Substitutions in a nanobody directed at a bacterial response regulatory domain

The surface covered by the binder was mainly helical, with a strand along one edge and a loop at another. It belonged to a bacterial response regulatory domain-containing protein, of which the sequence may represent a single domain. The binder was a nanobody (VHH). All structures and effects on binding were computed, and are best read as plausible estimates that no measurement has confirmed.

Target sequence: MDGKHVVLVGHCGPDSFILTHAVRSAVPDAHVSLNTDEKQLWQSPADLLLVNRVLDGWYEDDSGLRLIREARKRGVPAMLISNFPEAQTEAEQAGASPGFGKSEVRSDKARRAIRSALGLEESGDADA

Starting nanobody: QVQLQESGGGSVQPGGSLTLSCAASGYTFSDLSFGWFRQAPGKENEGVAAIWSSGGITTYADSVKGRFTISRDNAKDTVYLRMNSLKPEDTAIYYCASARIDRRTGGVSLYWGQGTQVTVSS

This is the structural model for those sequences.
């Protein structure tokens, strides 16, 4: 498998560390990069964006939901990273794959969410 | 390249305290971010705490908030995990980890120590 490229968008350093581990636990061959500058976000191909609800970095504003909408327009899979259920609902309505919060980062839910968004379904049993 | 060595593990009774140390070498310490991860028997490796290279910015797993504190000492090139109010469920091998961010690509590289055992039992 050529490596899937997962971009961590707008996360602080410690969270990026934890999320990198989670992504590689779900997809061991994944290439993970951290984005903190909006002008660079769209310049390289990405297979999945993990977007913080409140962006940390050099962005037009601090809204992760705005970037979720932009990813939808560009056909780039994305999910929102937030513990707030209302924000997750809004992100999904805007076209995001189901996301997860920092409190769920170790869960099977998070692992399955990452794999599903990348098209790497478990042996067809759960979603058939 | 980045080399990490943990120490300070051991056995304690519930309610006890331990401080883990992680000595780092092979790269400019102040440019590295650090974290502590743990793996209990039969469980996935989980992030416990992390501290960013600029210091002051930290994150903790919900299960350890208020009990564990990560810190760094740039003069000694050492990262610490102070663990208070220990519970049997904290029993695990604890790993120090470091992250480098490639400035050109944003790519994240992780480096791992050998691990140190913490056992909490009555």
């Amino acid at each position: 498998m050529d490596g899937k490229h997962v971009v961590l968008v707008g996360h602080c350093g410690p969270d990026s560390f934890i999320l990198t581990h989670a992504v590689r636990s779900a997809v061991p061959d994944a290439h993970v990069s951290l984005n903190t500058d909006e002008k660079q976000l769209w310049q390289s191909p990405a297979d999945l964006l993990l977007v913080n609800r409140v962006l940390d970095g050099w962005y037009e504003d601090d809204s992760g939901l705005r970037l979720i909408r932009e990813a939808r327009k560009r056909g780039v899979p994305a999910m929102l990273i937030s513990n707030f259920p209302e924000a997750q609902t809004e992100a999904e309505q805007a076209g995001a794959s189901p996301g997860f919060g920092k409190s769920e980062v170790r869960s099977d839910k998070a692992r399955r969410a990452i794999r599903s968004a990348l098209g790497l379904e478990e042996s067809g049993d759960a979603d058939a | 390249q980045v080399q990490l060595q943990e120490s300070g593990g051991g056995s304690v009774q519930p309610g006890g305290s331990l401080t883990l140390s992680c000595a780092a070498s092979g790269y400019t310490f102040s440019d590295l971010s650090f974290g502590w991860f743990r793996q209990a028997p039969g469980k996935e490796n989980e992030g416990v705490a992390a501290i960013w290279s600029s210091g002051g910015i930290t994150t903790y797993a919900d299960s350890v908030k208020g009990r564990f504190t990560i810190s760094r000492d740039n003069a000694k090139d050492t990262v610490y995990l102070r663990m208070n109010s220990l519970k049997p469920e904290d029993t695990a091998i604890y790993y120090c980890a470091s992250a480098r961010i490639d400035r050109r690509t944003g790519g994240v590289s992780l480096y791992w120590g050998q691990g140190t055992q913490v056992t909490v039992s009555s």

Residues were numbered sequentially along each chain, without an antibody scheme. In the starting model, CDR2 lay over target P14, while framework F37 and W112 and CDR3 residues A97, A99 and L110 together covered target F17, I18, T20 and H21. The CDR3 backbone paired with the target strand at V32 and L34, and framework E46 formed a salt bridge with target R106. Each variant was made from, and compared with, the best design so far, termed the incumbent.

1. The model suggested that V108G hindered recognition of the target. In CDR3, valine had rested against target T20 and S33, with backbone hydrogen bonds to R24 and V32. The variant could not be placed reliably. Glycine can make the same backbone bonds, so lost packing or a more flexible loop was the likelier cause.

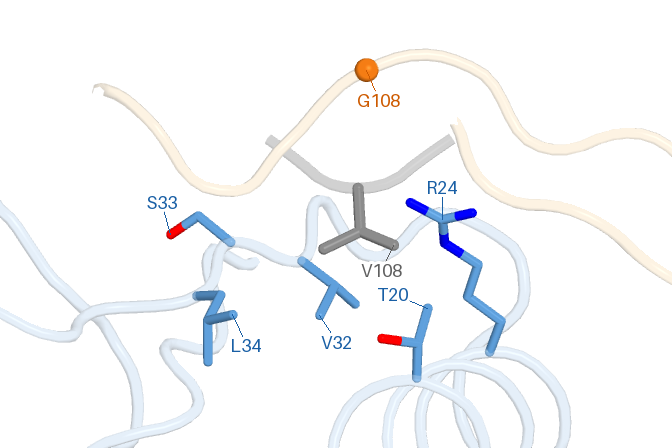
V108G overlaid on the earlier pose, with the old residue in gray, the new in orange, and target T20, R24, V32, S33 and L34 in blue. The close-ups each come from a single predicted structure, whose polar contacts are dashed; the discussion ignores those that don't recur across predictions.

2. Swapped into the incumbent, G35Y was predicted to impair binding severely. This CDR1 glycine had only grazed target F17, and with tyrosine no dependable complex emerged. The absence of a side chain may have been what left room for the target's ring.

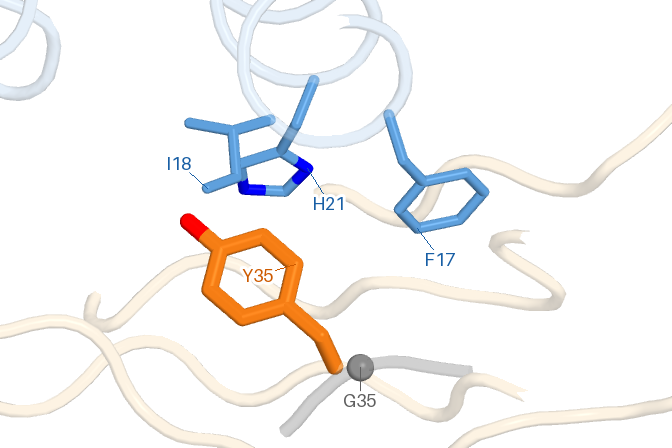
G35Y beside target F17, I18 and H21.

3. S98V gave a much worse predicted binder. The CDR3 serine had made marginal contact with target F17, and the variant's orientation was uncertain. So slight a contact did not explain the loss, although a branched side chain might have disturbed the base of the loop.

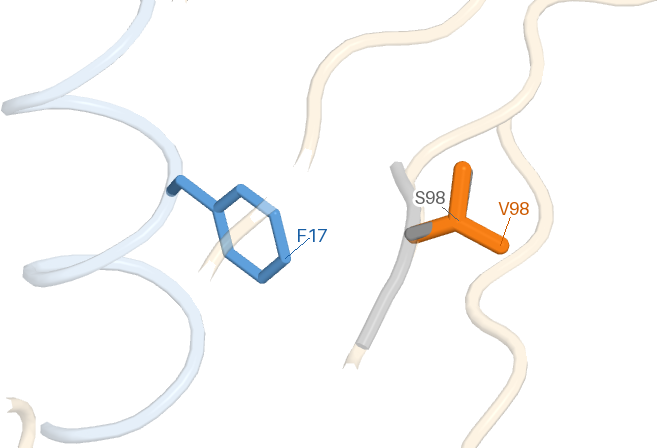
S98V overlaid on the earlier pose, with target F17.

4. What I57V+T59A did, in the model, was reduce binding. Both CDR2 residues had lain against target P14, and T59 had also hydrogen-bonded to target D15. The variant had no convincing placement. Shortening both side chains plausibly thinned the cover over the proline, but their effects could not be separated.

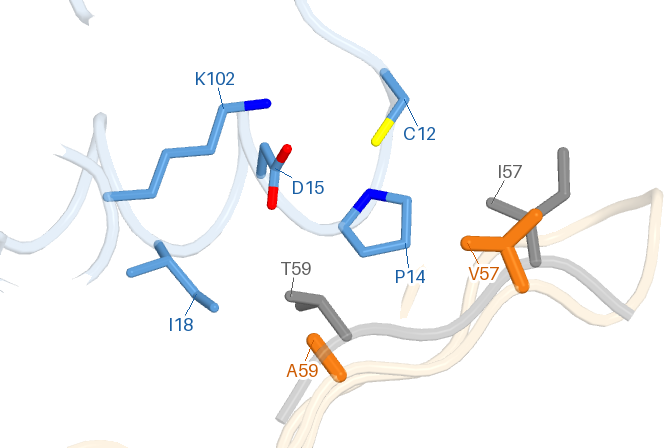
I57V+T59A near target P14, D15, I18 and K102.

5. For S33H, the model expected binding to rise, and the variant became the incumbent. Serine and histidine alike only brushed target F17 from this CDR1 position. The imidazole ring may have filled the space beside the phenylalanine better, but the contacts offered no clear explanation.

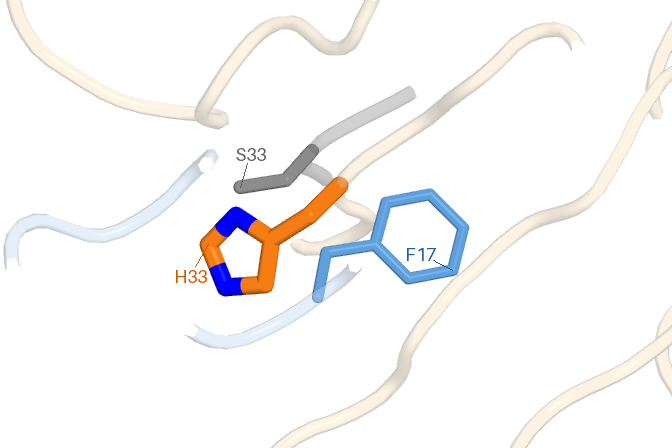
Binder substitution S33H beside target F17.

6. In this binder, L110Q reduced predicted binding. The CDR3 leucine had spanned target F17, T20 and H21, whereas glutamine retained only T20. A polar amide was probably a poorer partner for the two target rings than a branched hydrocarbon.

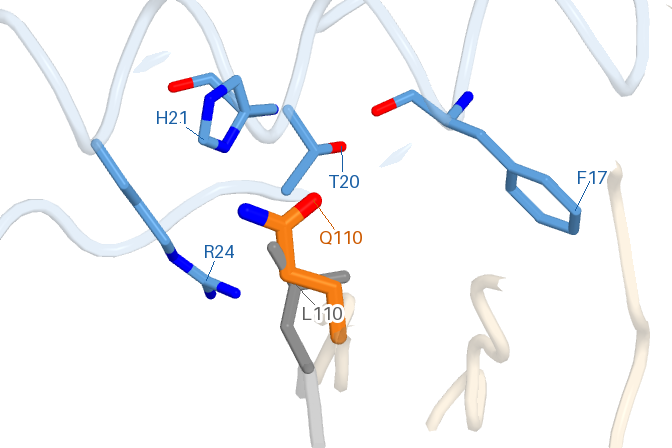
L110Q with target F17, T20, H21 and R24.

7. The model suggested that A97W+S109D greatly hindered recognition. Within CDR3, A97 had sat against target F17 and S109 had scarcely reached target R24; the variant yielded no trustworthy pose. Tryptophan may have crowded the space occupied by F17, though a contribution from the aspartate could not be excluded.

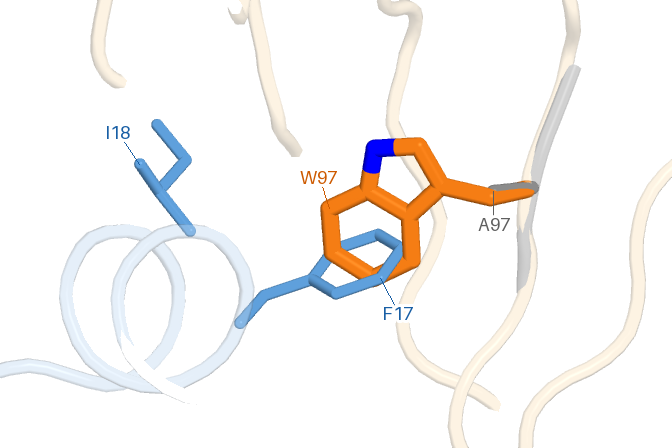
A97W overlaid on the earlier pose, with target F17 and I18.

8. Introduced into the incumbent, G106R+S109T boosted modelled binding, and both CDR3 substitutions were carried forward. Arginine preserved the backbone hydrogen bond from position 106 to target L34, while threonine gave up the faint contact with target R24. Binder I101 and V108 now also packed against target L34, and V108 left target S33. The loop may have settled more closely around the nonpolar leucine, but neither substitution could be credited alone.

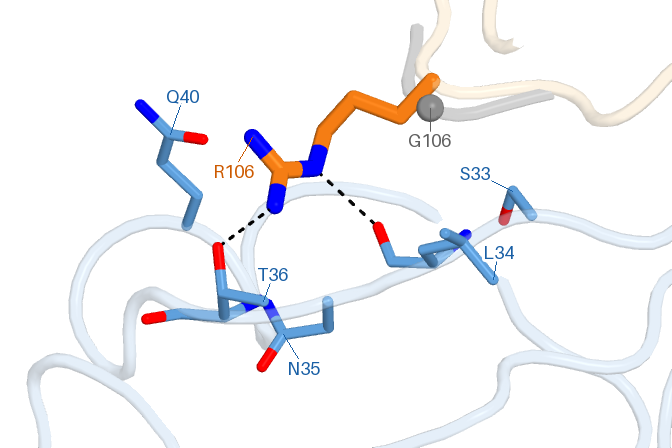
Binder substitution G106R alongside target S33, L34, N35, T36 and Q40.

9. F34Y brought essentially no change in predicted binding, and the incumbent was retained. Either aromatic residue at this CDR1 position made only glancing contact with target F17, so the added hydroxyl apparently offered the interface nothing new.

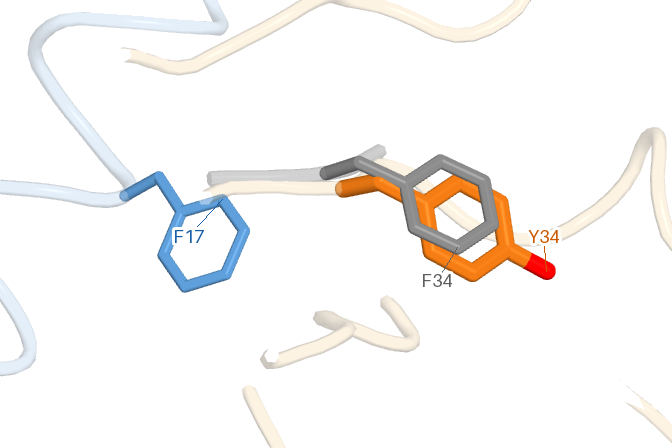
F34Y beside target F17.

10. The computed effect of H33M+I51W was to reduce binding sharply. H33 in CDR1 had lightly touched target F17, while I51 in CDR2 had no consistent contact with the target. The variant could not be positioned with confidence. Position 51 usually faces into the nanobody fold, where tryptophan may have been too large, although the histidine was lost at the same time.

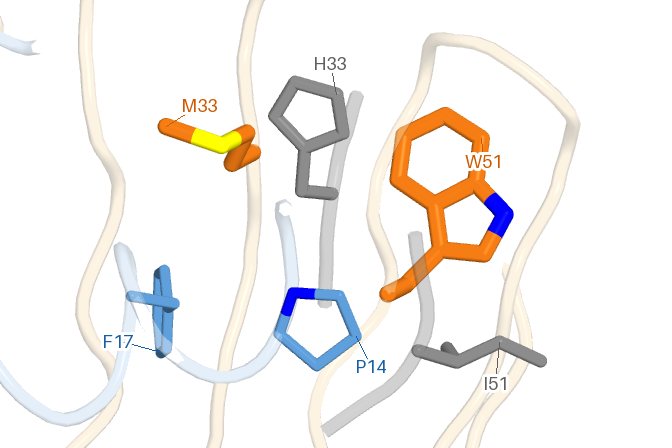
H33M+I51W with target P14 and F17.

11. For L110N, the model expected binding to fall. In the incumbent, this CDR3 leucine lay against target F17 and T20; asparagine lost both contacts and hydrogen-bonded to target R24 instead. Together with L110Q, this suggested that nonpolar coverage of the helix was worth more here than a polar contact.

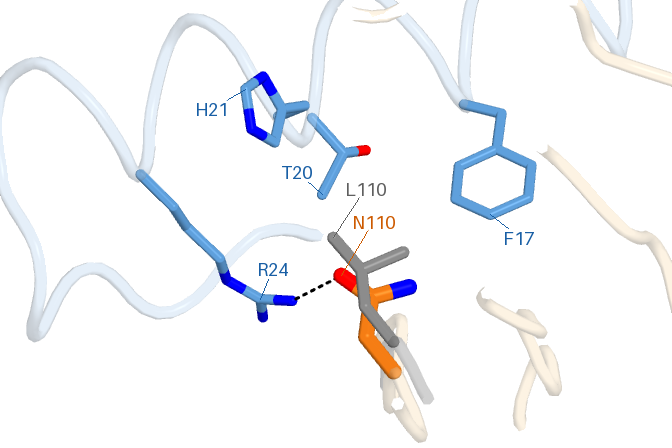
L110N with target F17, T20, H21 and R24.

12. In this nanobody, W52N+I57F greatly reduced predicted binding. Within CDR2, W52 had covered target G13 and P14, with I57 also meeting P14, and the variant lacked a reliable binding mode. Glycine and proline offer a surface suited to a broad ring, so removing the indole may have been costly, as may the added bulk at position 57.

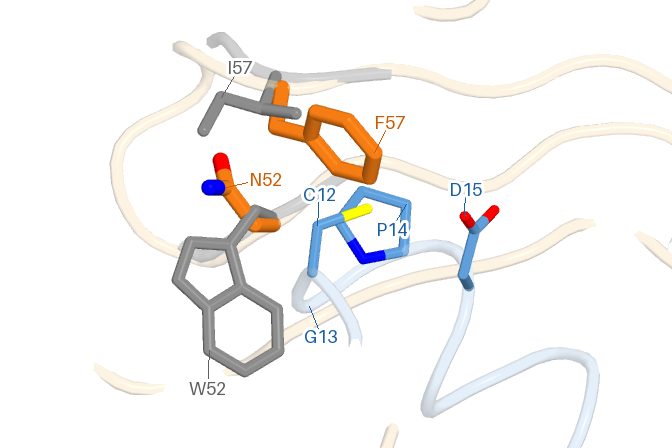
W52N+I57F overlaid on the earlier pose, with target C12, G13, P14 and D15.

13. The model suggested that W52F+G107W strongly hindered recognition. The CDR2 ring over target G13 and P14 became smaller, while a CDR3 glycine that had skimmed target V32 and S33 became very large. No credible complex resulted. The new tryptophan could have obstructed pairing with the strand, so whether phenylalanine alone would serve at position 52 remained open.

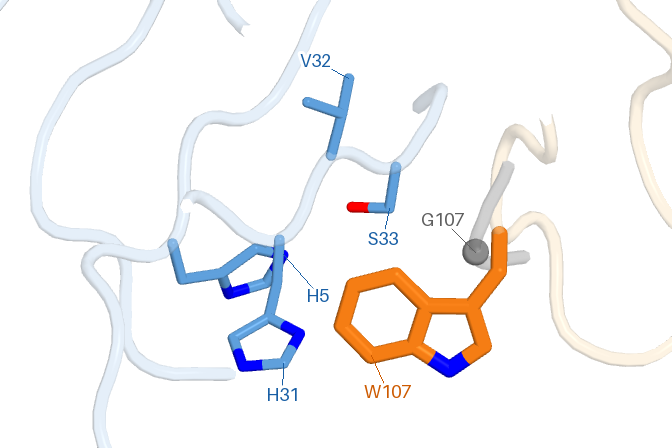
G107W near target H5, H31, V32 and S33.

14. Placed in the incumbent, F34Y+I51P was predicted to impair binding severely. Binder F34 had only grazed target F17, I51 had no stable target contact, and the variant's placement was unresolved. Because F34Y alone had been neutral, suspicion fell on the proline, which lacks a backbone amide hydrogen and may have distorted the strand leading into the CDR2 loop.

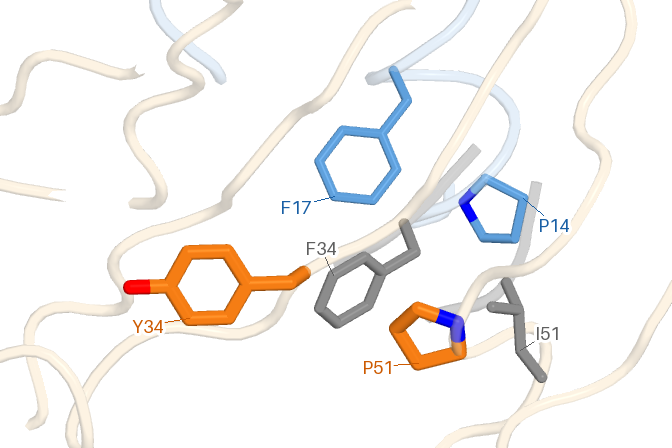
F34Y+I51P with target P14 and F17.

15. A50V+I57G gave a better predicted binder, which became the incumbent. In CDR2, valine kept the contacts that alanine by then made with target P14, F17 and I18, while glycine largely withdrew from P14. Binder H33 and W52 gained packing against target F17, and T59 lost its hydrogen bond to target D15. A snugger nonpolar fit around F17 may have outweighed the losses, although neither substitution was tested alone.

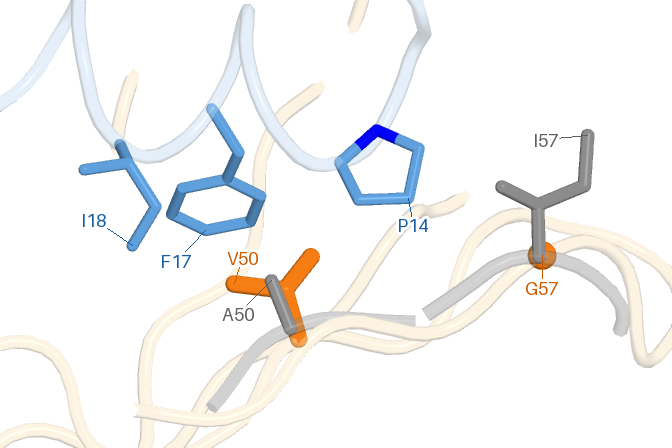
A50V+I57G with target P14, F17 and I18.

16. What F34R did, according to the model, was reduce binding drastically. The CDR1 phenylalanine had hardly touched target F17, and the variant found no well-defined pose. This position normally points into the nanobody core, which would explain why tyrosine was tolerated and a charged side chain was not.

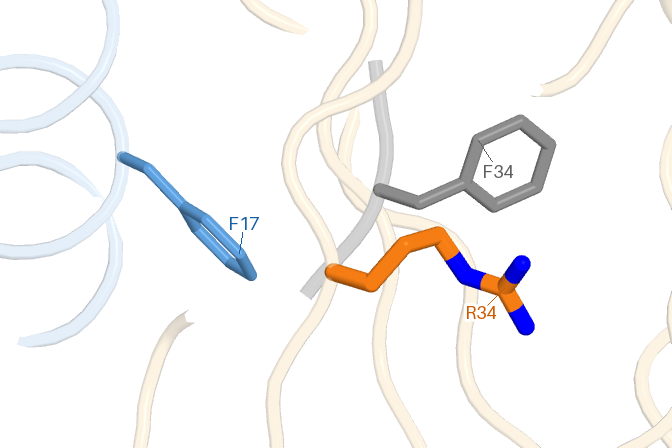
F34R beside target F17.

17. For T59F, the model expected binding to rise, and the substitution was kept. The CDR2 threonine had contacted target P14 and, in this incumbent, hydrogen-bonded to target K102. Phenylalanine exchanged these for packing against target I18, while binder W52 gained contact with target L34 and V108 with target V32. An aromatic ring on the nonpolar isoleucine, with the accompanying adjustments, apparently more than repaid the lost hydrogen bond.

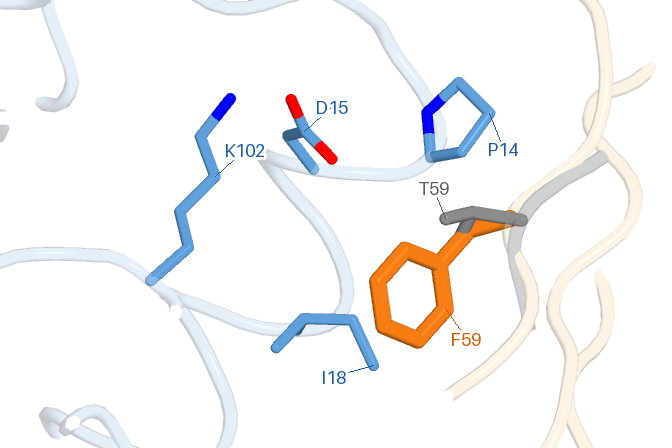
T59F with target P14, D15, I18 and K102.

18. In this binder, V50Y reduced predicted binding by a wide margin. The CDR2 valine had met target P14, F17 and I18, whereas tyrosine lost P14. Framework F37 also lost target I18, and N45 lost both its packing and its hydrogen bond with target H21, although binder L110 regained H21. Since alanine and valine had both fitted, the large ring probably displaced the framework from the helix.

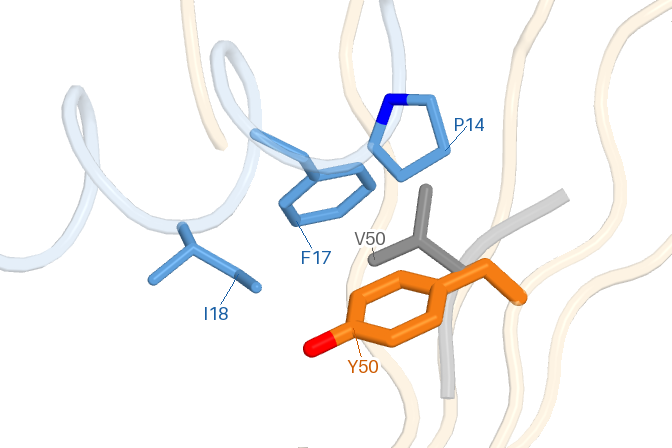
V50Y with target P14, F17 and I18.

The best design overall was variant 17, which carried S33H+A50V+I57G+T59F+G106R+S109T. It was predicted to bind far better than the starting nanobody, and its interface was modelled with confidence.

Final nanobody: QVQLQESGGGSVQPGGSLTLSCAASGYTFSDLHFGWFRQAPGKENEGVAVIWSSGGGTFYADSVKGRFTISRDNAKDTVYLRMNSLKPEDTAIYYCASARIDRRTRGVTLYWGQGTQVTVSS

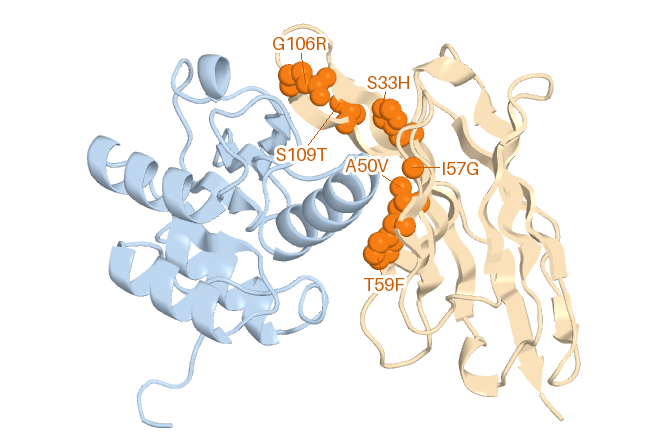
The whole final complex, with the target in pale blue, the binder in pale orange and the side chains that differ from the start as orange spheres.

Taken together, the predictions favored a close, largely nonpolar enclosure of target P14, F17 and I18. Target F17 was central, surrounded by binder H33, F37, V50, W52, A97, A99 and L110. The preferred arrangement kept glycine at binder position 35, alanine at 97 and a compact aliphatic residue at 50, with histidine at 33, tryptophan at 52 and phenylalanine at 59. Leucine suited position 110 better than either amide, while framework F37, N45 and W112 held target H21. Along the target strand, the favored designs maintained backbone pairing through binder positions 106 and 108, with valine at 108 joining I101 against target L34.

The predictions disfavored large rings at binder positions 35 and 50, arginine at 34, valine at 98 and glycine at 108. Tryptophan at 51, 97 or 107, proline at 51 and replacement of W52 also appeared best avoided, although that evidence came only from paired substitutions. Side-chain hydrogen bonds from position 59 were dispensable in the model, which favored nonpolar packing around the target helix as long as F17 was left enough room.